Substitutions in a nanobody directed at a DUF2147 domain-containing protein

A tryptophan on a beta strand, with methionine and leucine side chains nearby, is the landmark of this site, a hydrophobic patch bordered by charged residues. The target is a DUF2147 domain-containing protein from a Bacteroidota bacterium, and the sequence shown may be a single domain of it. The binder is a 122-residue nanobody (VHH). All structures and effects on binding described here are a model's predictions, and none has been measured.

Target sequence: MKSQRLIGILFILMAGKGVPAQSIEGVWKGTSSCQIKSSPCRDEIVVYHISKDSTGKSYEVIANKMVEGKEEHMGTLNFTYDDKQKVFVSVDSARNARWDFKLTGNAMKGTLMYKGDLYRLVDVKKEN

Starting nanobody: QVQLQESGGGLVQAGGSLRLSCAAAGRTSSIYFMGWFRQAPGKEREFVGTMSWNGRELYYADSVKGRFIISRDNAKNTVYLQMNSLKPEDTAVYYCAAVLLYGLILVPEVYWGQGTQVTVSS

Predicted starting complex, target first:
């Protein structure tokens, strides 16, 4: 155990950040519901492909939606894990925009806050 | 930046037709959707219909399905709203909107026209 004090320190750093009980990596499918009906925002069926990024320290999300039975690429997000709040986040301070996703079992619920308004609610489940 | 100019509004009797146009200028290559919204006096702005720039997505509000037809002319960067079988409840200011493709954080960039009045008399 004496040489494992360095391993224990490494474990403490991992425990300080918190690793979700389930991996977020994979393919997630569900709905993204528009909350501002007076905007051009439309409800979508979404497919998120999530993997660790090239650094291994965050997650890349390839965000697609279903159009005529096929995936259409909409954009990419990078998530980091906020261990204190137990959420995955993507923030753009210049646009006053924040995505939050909370993992519960094989489901993930998310929100987009944009310029102080709730813009989207997301409800996805892991495929396979 | 995208600038939008609506035209074609006016006064029409119930049962009549009007065609609205919306021409886009500026950074039009980034347009993902164009569409129409309307605002009646004392009400919030409401969705009428949108069409994606590639033409593969087309959405209408239930209240206008079968009466209104969105079409586009991509060479002129213009979207049209053909309004048929007009009712007094269609009276509103009609706004064109353009939504630009958004990448990094999946938030839309939305540009609005100035609006054109449509009045349907009984």
């Amino acid at each position: 155990m004496k040489s494992q004090r360095l391993i224990g320190i490494l474990f403490i750093l991992m425990a300080g950040k918190g690793v979700p009980a389930q991996s977020i990596e994979g393919v997630w499918k569900g709905t993204s519901s528009c909350q501002i009906k007076s905007s051009p925002c439309r409800d979508e069926i979404v497919v998120y492909h999530i993997s660790k990024d090239s650094t291994g320290k965050s997650y890349e999300v390839i965000a697609n939606k279903m159009v005529e039975g096929k995936e259409e690429h909409m954009g990419t997000l990078n998530f980091t894990y906020d261990d204190k709040q137990k959420v995955f986040v993507s923030v753009d301070s210049a646009r006053n925009a924040r995505w939050d996703f909370k993992l519960t079992g094989n489901a993930m619920k998310g929100t987009l806050m944009y310029k102080g308004d709730l813009y989207r609610l997301v409800d996805v489940k892991k495929e396979n | 930046q995208v600038q939008l100019q609506e035209s074609g509004g006016g006064l029409v009797q119930a049962g009549g037709s009007l065609r609205l146009s919306c021409a886009a200028a500026g950074r039009t290559s980034s347009i993902y959707f164009m569409g129409w919204f309307r605002q009646a006096p004392g009400k919030e702005r409401e969705f009428v219909g949108t069409m994606s720039w590639n033409g593969r997505e087309l959405y209408y509000a239930d209240s206008v399905k079968g009466r209104f037809i969105i079409s586009r002319d991509n060479a002129k960067n213009t979207v049209y709203l053909q309004m048929n079988s007009l009712k007094p409840e269609d009276t509103a200011v009609y706004y064109c909107a353009a939504v630009l493709l958004y990448g990094l954080i999946l938030v839309p960039e939305v540009y609005w026209g100035q609006g054109t009045q449509v009045t349907v008399s009984s």

Residues are numbered sequentially along each chain, not by an antibody scheme. At the start, the nanobody's CDR3 lies across the target's Met74, Leu77 and Trp99. CDR1 and CDR2 meet the target's Lys65, and framework aromatics lie against its Ser38 to Arg42 loop. Each step alters the nanobody and is compared with the running best, initially the starting design.

Step 1. E57K, in CDR2, is expected to hurt binding severely. The nanobody's Glu57 forms a salt bridge with the target's Lys65 and rests against Val67, although it also lies near the like-charged Glu72. With lysine here, the model cannot place the nanobody reliably. Charge reversal probably turns the attraction to Lys65 into repulsion, which a possible pairing with Glu72 does not offset.

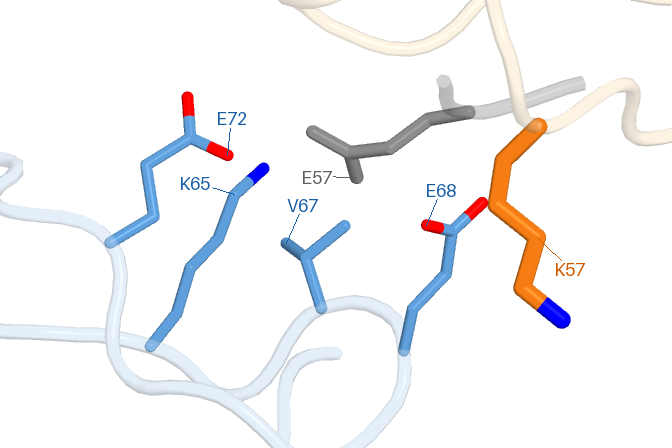
E57K, laid onto the earlier design's pose near target Lys65, Val67, Glu68 and Glu72, with the old side chain gray, the new one orange and target residues blue. The close-ups each come from a single predicted structure, whose polar contacts are dashed; a bond that most other predictions lack is treated as absent in the text.

Step 2. Y102R and L106I, both in CDR3, are together expected to make little difference. Tyr102 has no consistent partner, whereas arginine lies against the target's Arg95, adding contact but bringing positive charges together. Leu106 spans the target's Ala63, Met74, Gly75, Leu77 and Trp99, while isoleucine reaches only Met74. The backbone hydrogen bond from the nanobody's Ile105 to Trp99 also disappears. The contacts do not explain why these losses cost so little, and the starting design remains the running best.

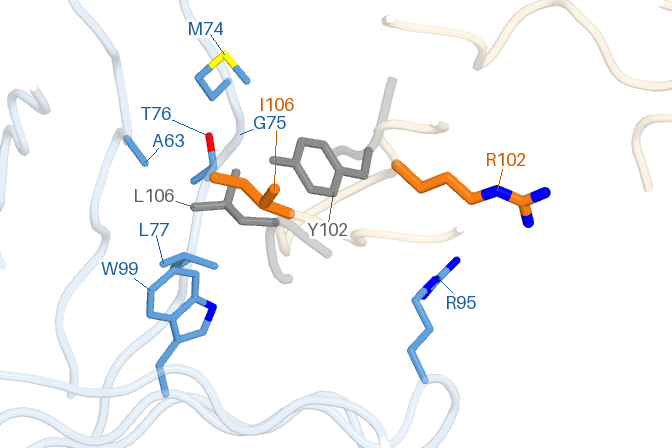
L106I and Y102R, with target residues including Met74, Leu77, Arg95 and Trp99.

Step 3. The combination of E57D and I105N is expected to hurt. Aspartate keeps the charge of Glu57 but is a methylene shorter, so it may reach the target's Lys65 less easily. Asparagine puts an amide in CDR3 where Ile105 touches the target's Leu77 and Asp92. The variant has no dependable docked structure, and the loss cannot be assigned to either substitution.

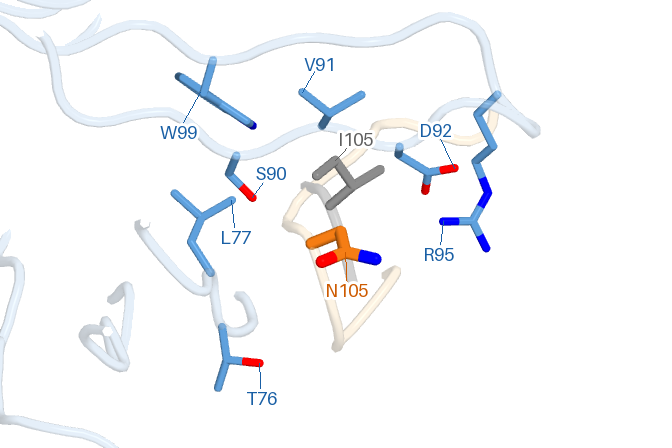
I105N, with target residues including Leu77, Asp92, Arg95 and Trp99.

Step 4. Y32E, in CDR1, is expected to hurt binding. Tyr32 hydrogen-bonds to the target's Lys65 and lies against both that residue and Met74. Glutamate could in principle pair with the lysine, but the nanobody's position becomes uncertain. The ring's packing may matter more than an added charge, particularly with the target's acidic Glu72 nearby.

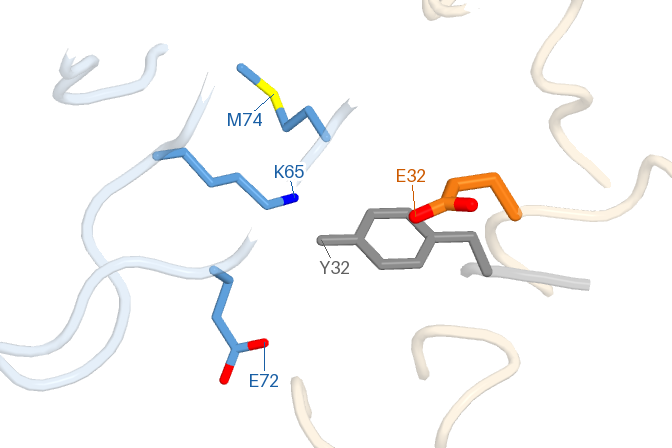
Y32E, with target Lys65, Glu72 and Met74.

Step 5. F33D, also in CDR1, is expected to do serious harm. Phe33 only grazes the target's Lys65, yet with aspartate the model finds no convincing arrangement of the complex. So little direct contact cannot account for the result. The phenyl ring may support the nanobody's own loops, a role that a small charged group would fill poorly.

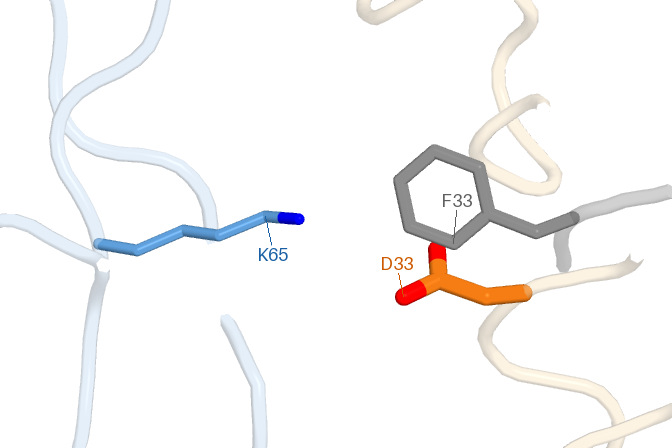
F33D, with target Lys65.

Step 6. P108W, in CDR3, is expected to help. Pro108 touches only the target's Tyr119. Tryptophan reaches Cys41 and Met74, and its backbone hydrogen-bonds to Tyr119. The nanobody's Ile105 also gains contact with the target's Arg95, Ala97 and Tyr114, while Tyr32 loses its hydrogen bond to Lys65 and framework Phe37 leaves Ser39 and Pro40. A large ring against sulfur-containing side chains, together with a backbone freed from proline's constraints, plausibly outweighs these losses. The variant becomes the running best.

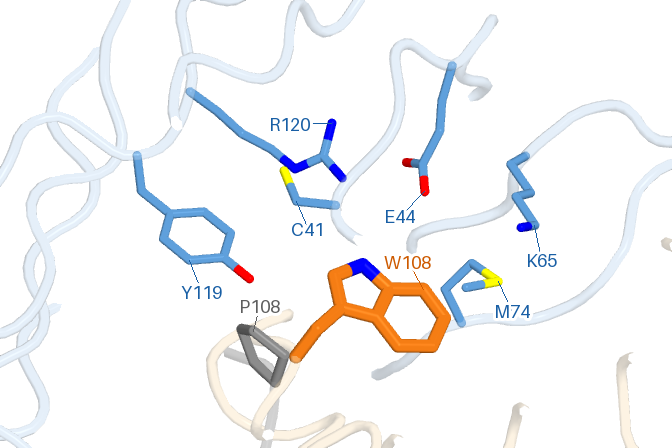
P108W, with target residues including Cys41, Met74 and Tyr119.

Step 7. Binding is expected to benefit from I105S. In the running best, Ile105 touches the target's Asp92, Arg95, Ala97 and Tyr114. Serine retains only Asp92 among these, but now hydrogen-bonds to it, and the backbone bond to Trp99 persists. A hydroxyl probably suits the carboxylate better than a hydrocarbon does. The nanobody's Tyr32 regains its bond to Lys65 and Phe37 returns to Ser39 and Pro40, although Tyr32 and Trp108 leave Met74 and Val107 leaves Tyr119. Ser105 is carried forward with Trp108.

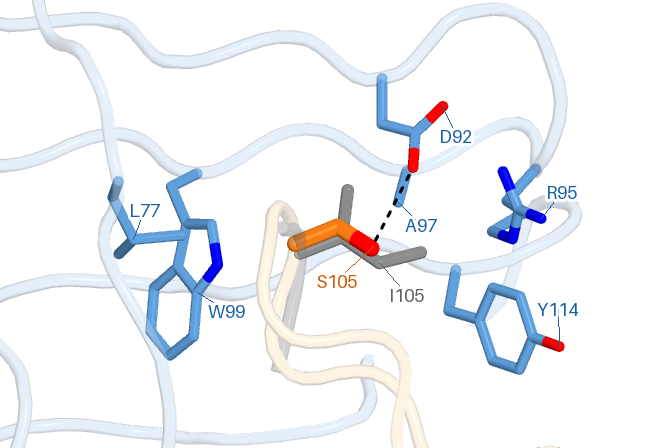
I105S, with target residues including Asp92, Arg95, Trp99 and Tyr114.

Step 8. E57N with L106I is expected to hurt greatly. Asparagine has no charge with which to maintain the salt bridge to the target's Lys65. Isoleucine branches closer to the backbone than leucine and may fit the patch around the target's Met74 and Trp99 differently. No reliable complex emerges. The lost salt bridge is a reasonable suspect, since L106I is tolerated in the pair tried in step 2, but this variant does not separate the two.

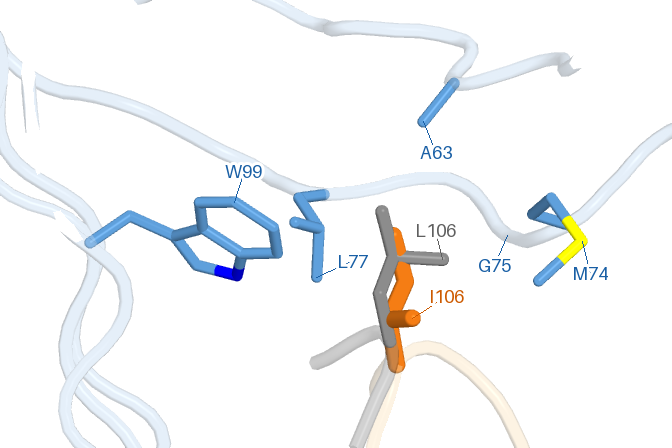
L106I, with target Ala63, Met74, Gly75, Leu77 and Trp99.

Step 9. Y102R, this time alone, is expected to hurt substantially. Tyr102 now rests against the target's Arg95, and arginine gives up that packing while keeping its positive charge close by. The nanobody's Asn54 also loses a hydrogen bond to the target's Glu72, though Tyr32 recovers contact with Met74. Repulsion without compensating packing may explain the penalty in this setting.

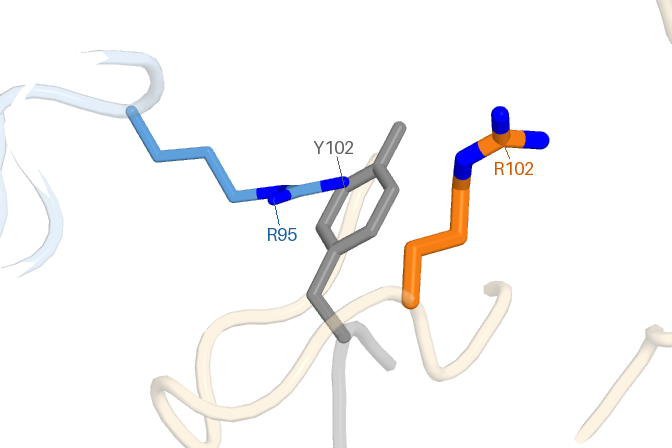
Y102R, with target Arg95.

Step 10. A large loss of binding is expected from E57M. Methionine is similar in length to glutamate but uncharged, and it only brushes the target's Val67 and Glu72. The salt bridge to Lys65 is gone, and the nanobody's Tyr32 takes over from Asn54 in hydrogen-bonding to Glu72. Relieving the like-charge pairing with Glu72 apparently does not repay the loss. Taken with the other variants at position 57, this suggests a need for both the charge and the reach of glutamate.

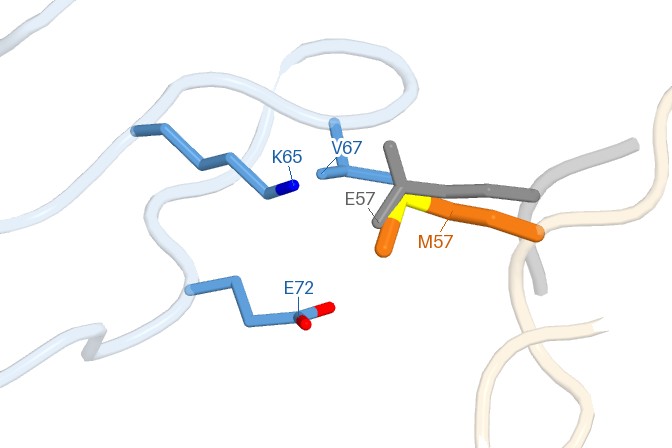
E57M, with target Lys65, Val67 and Glu72.

Step 11. Y59G, in CDR2, is expected to hurt. Tyr59 lies against the target's Arg42, whereas glycine makes no lasting contact. An aromatic ring is a good partner for arginine's flat, charged end, and removing it probably costs that packing while also loosening the nanobody's backbone.

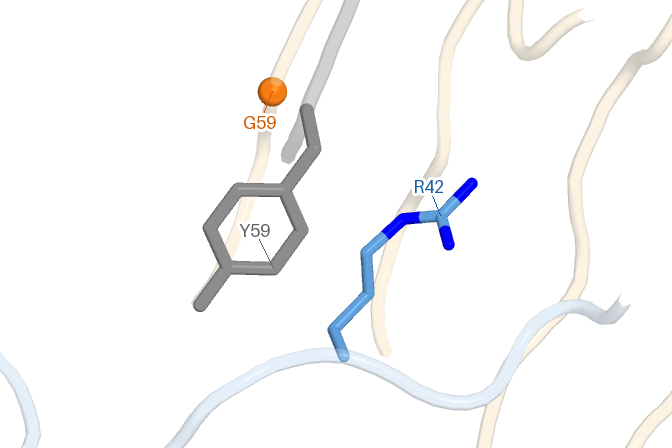
Y59G, with target Arg42.

Step 12. Together, Y102W and L106I are expected to hurt considerably. Tryptophan keeps the contact with the target's Arg95 and extends to Asp92. Isoleucine retains most of leucine's partners but loses Leu77. Elsewhere, the nanobody's Val107 leaves the target's Leu112 and Tyr32 settles against Lys65. The bulkier ring and altered branching may displace CDR3, but these modest changes in contact do not readily explain so large an effect or identify the responsible substitution.

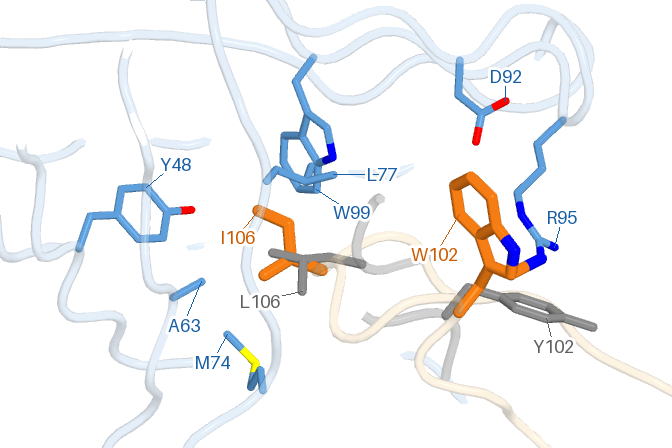
L106I and Y102W, with target residues including Met74, Leu77, Asp92, Arg95 and Trp99.

Step 13. Y102R combined with G103S is expected to help. Arg102 remains near the like charge of the target's Arg95 but now also rests against it, and Ser103 preserves the glycine's backbone-to-backbone hydrogen bond with the target's Thr76. The nanobody's Tyr32 gains a bond to Glu72 and contact with Met74, Phe37 reaches Ser38, and Trp108 leaves Pro40. This variant differs from that of step 9 only by G103S, so serine reverses the outcome when Arg102 is present. It gains no partner of its own and may act by restraining the loop. Whether it would help alone is untested, and both substitutions enter the running best.

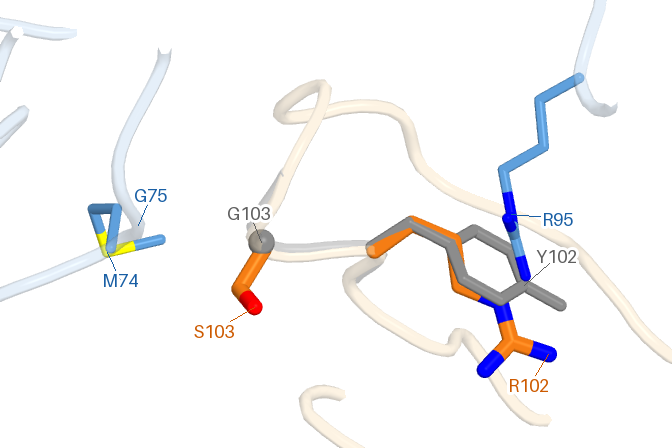
G103S and Y102R, with target Met74, Gly75 and Arg95.

Step 14. L106P is expected to hurt markedly. Proline touches the same target residues as leucine, from Ala63 to Trp99, but the neighboring Ser105 loses both its hydrogen bond and its packing with the target's Asp92. The nanobody's Tyr59 also leaves Arg42, while Tyr32 gains contact with Lys65 and Glu72. Proline's ring probably bends the backbone enough to misplace the serine, so a residue can keep its own partners and still disturb the interface.

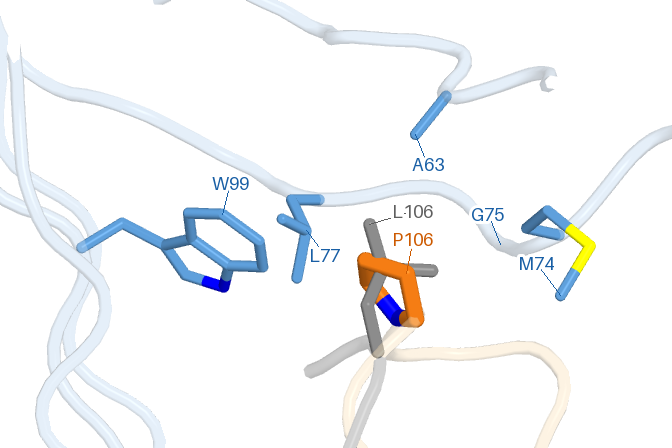
L106P, with target Ala63, Met74, Gly75, Leu77 and Trp99.

Step 15. The pair W53S and W108Y is expected to help. Neither tryptophan nor serine at CDR2 position 53 engages the target consistently. Trp108 by now touches the target's Cys41, Met74 and Tyr119, with its backbone bonded to Tyr114. Tyrosine keeps that bond and Cys41, exchanging the other contacts for Pro40. The nanobody's Phe37 loses Ser38 and Leu106 loses Ala63. The smaller ring may sit better against the target's loop, but the contacts offer no clear explanation and neither substitution is isolated. Both are carried forward.

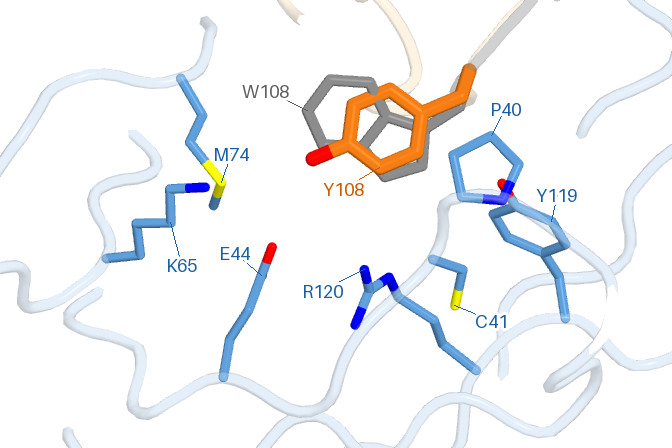
W108Y, with target residues including Pro40, Cys41, Met74 and Tyr119.

Step 16. S105G is expected to hurt binding badly. Glycine keeps the backbone hydrogen bond to the target's Trp99 and adds one to the backbone of Thr76, but loses all contact with Asp92. Together with step 7, this suggests that serine's advantage comes from its hydroxyl and not simply from its small size. Glycine's flexibility may add to the cost.

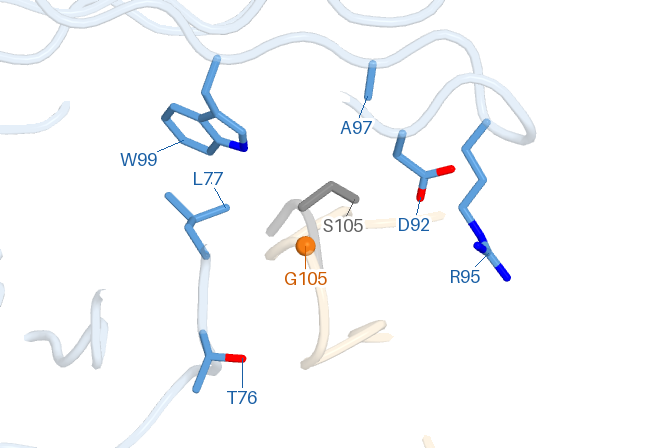
S105G, with target residues including Thr76, Asp92 and Trp99.

The best design overall is that of step 15, which differs from the start by W53S, Y102R, G103S, I105S and P108Y. It is predicted to bind far better than the starting nanobody, and its interface is modelled with confidence.

Final nanobody: QVQLQESGGGLVQAGGSLRLSCAAAGRTSSIYFMGWFRQAPGKEREFVGTMSSNGRELYYADSVKGRFIISRDNAKNTVYLQMNSLKPEDTAVYYCAAVLLRSLSLVYEVYWGQGTQVTVSS

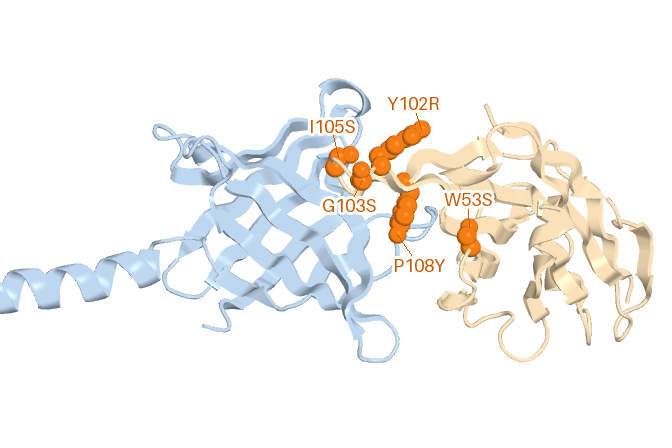
The whole final complex, with the target pale blue, the nanobody pale orange and the side chains that differ from the start as orange spheres.

Against this target, the predictions favor a CDR3 held by backbone hydrogen bonds to the target's Thr76, Trp99 and Tyr114. Within that loop, they favor a small hydroxyl at position 105 for Asp92, leucine at 106 for the Met74, Leu77 and Trp99 patch, and an aromatic ring at 108 beside Cys41. Arginine at 102 is favored only in combination with serine at 103. In the final model, the nanobody's Glu109 also forms a salt bridge with the target's Arg95 and Val107 lies against Leu112 and Tyr114, though neither position is varied.

Outside CDR3, the predictions favor glutamate at 57 and tyrosine at 32 for the target's Lys65, tyrosine at 59 for Arg42, and retention of Phe33. They disfavor removing or reversing the charge at 57, acidic residues at 32 or 33, glycine at 59 or 105, and proline at 106.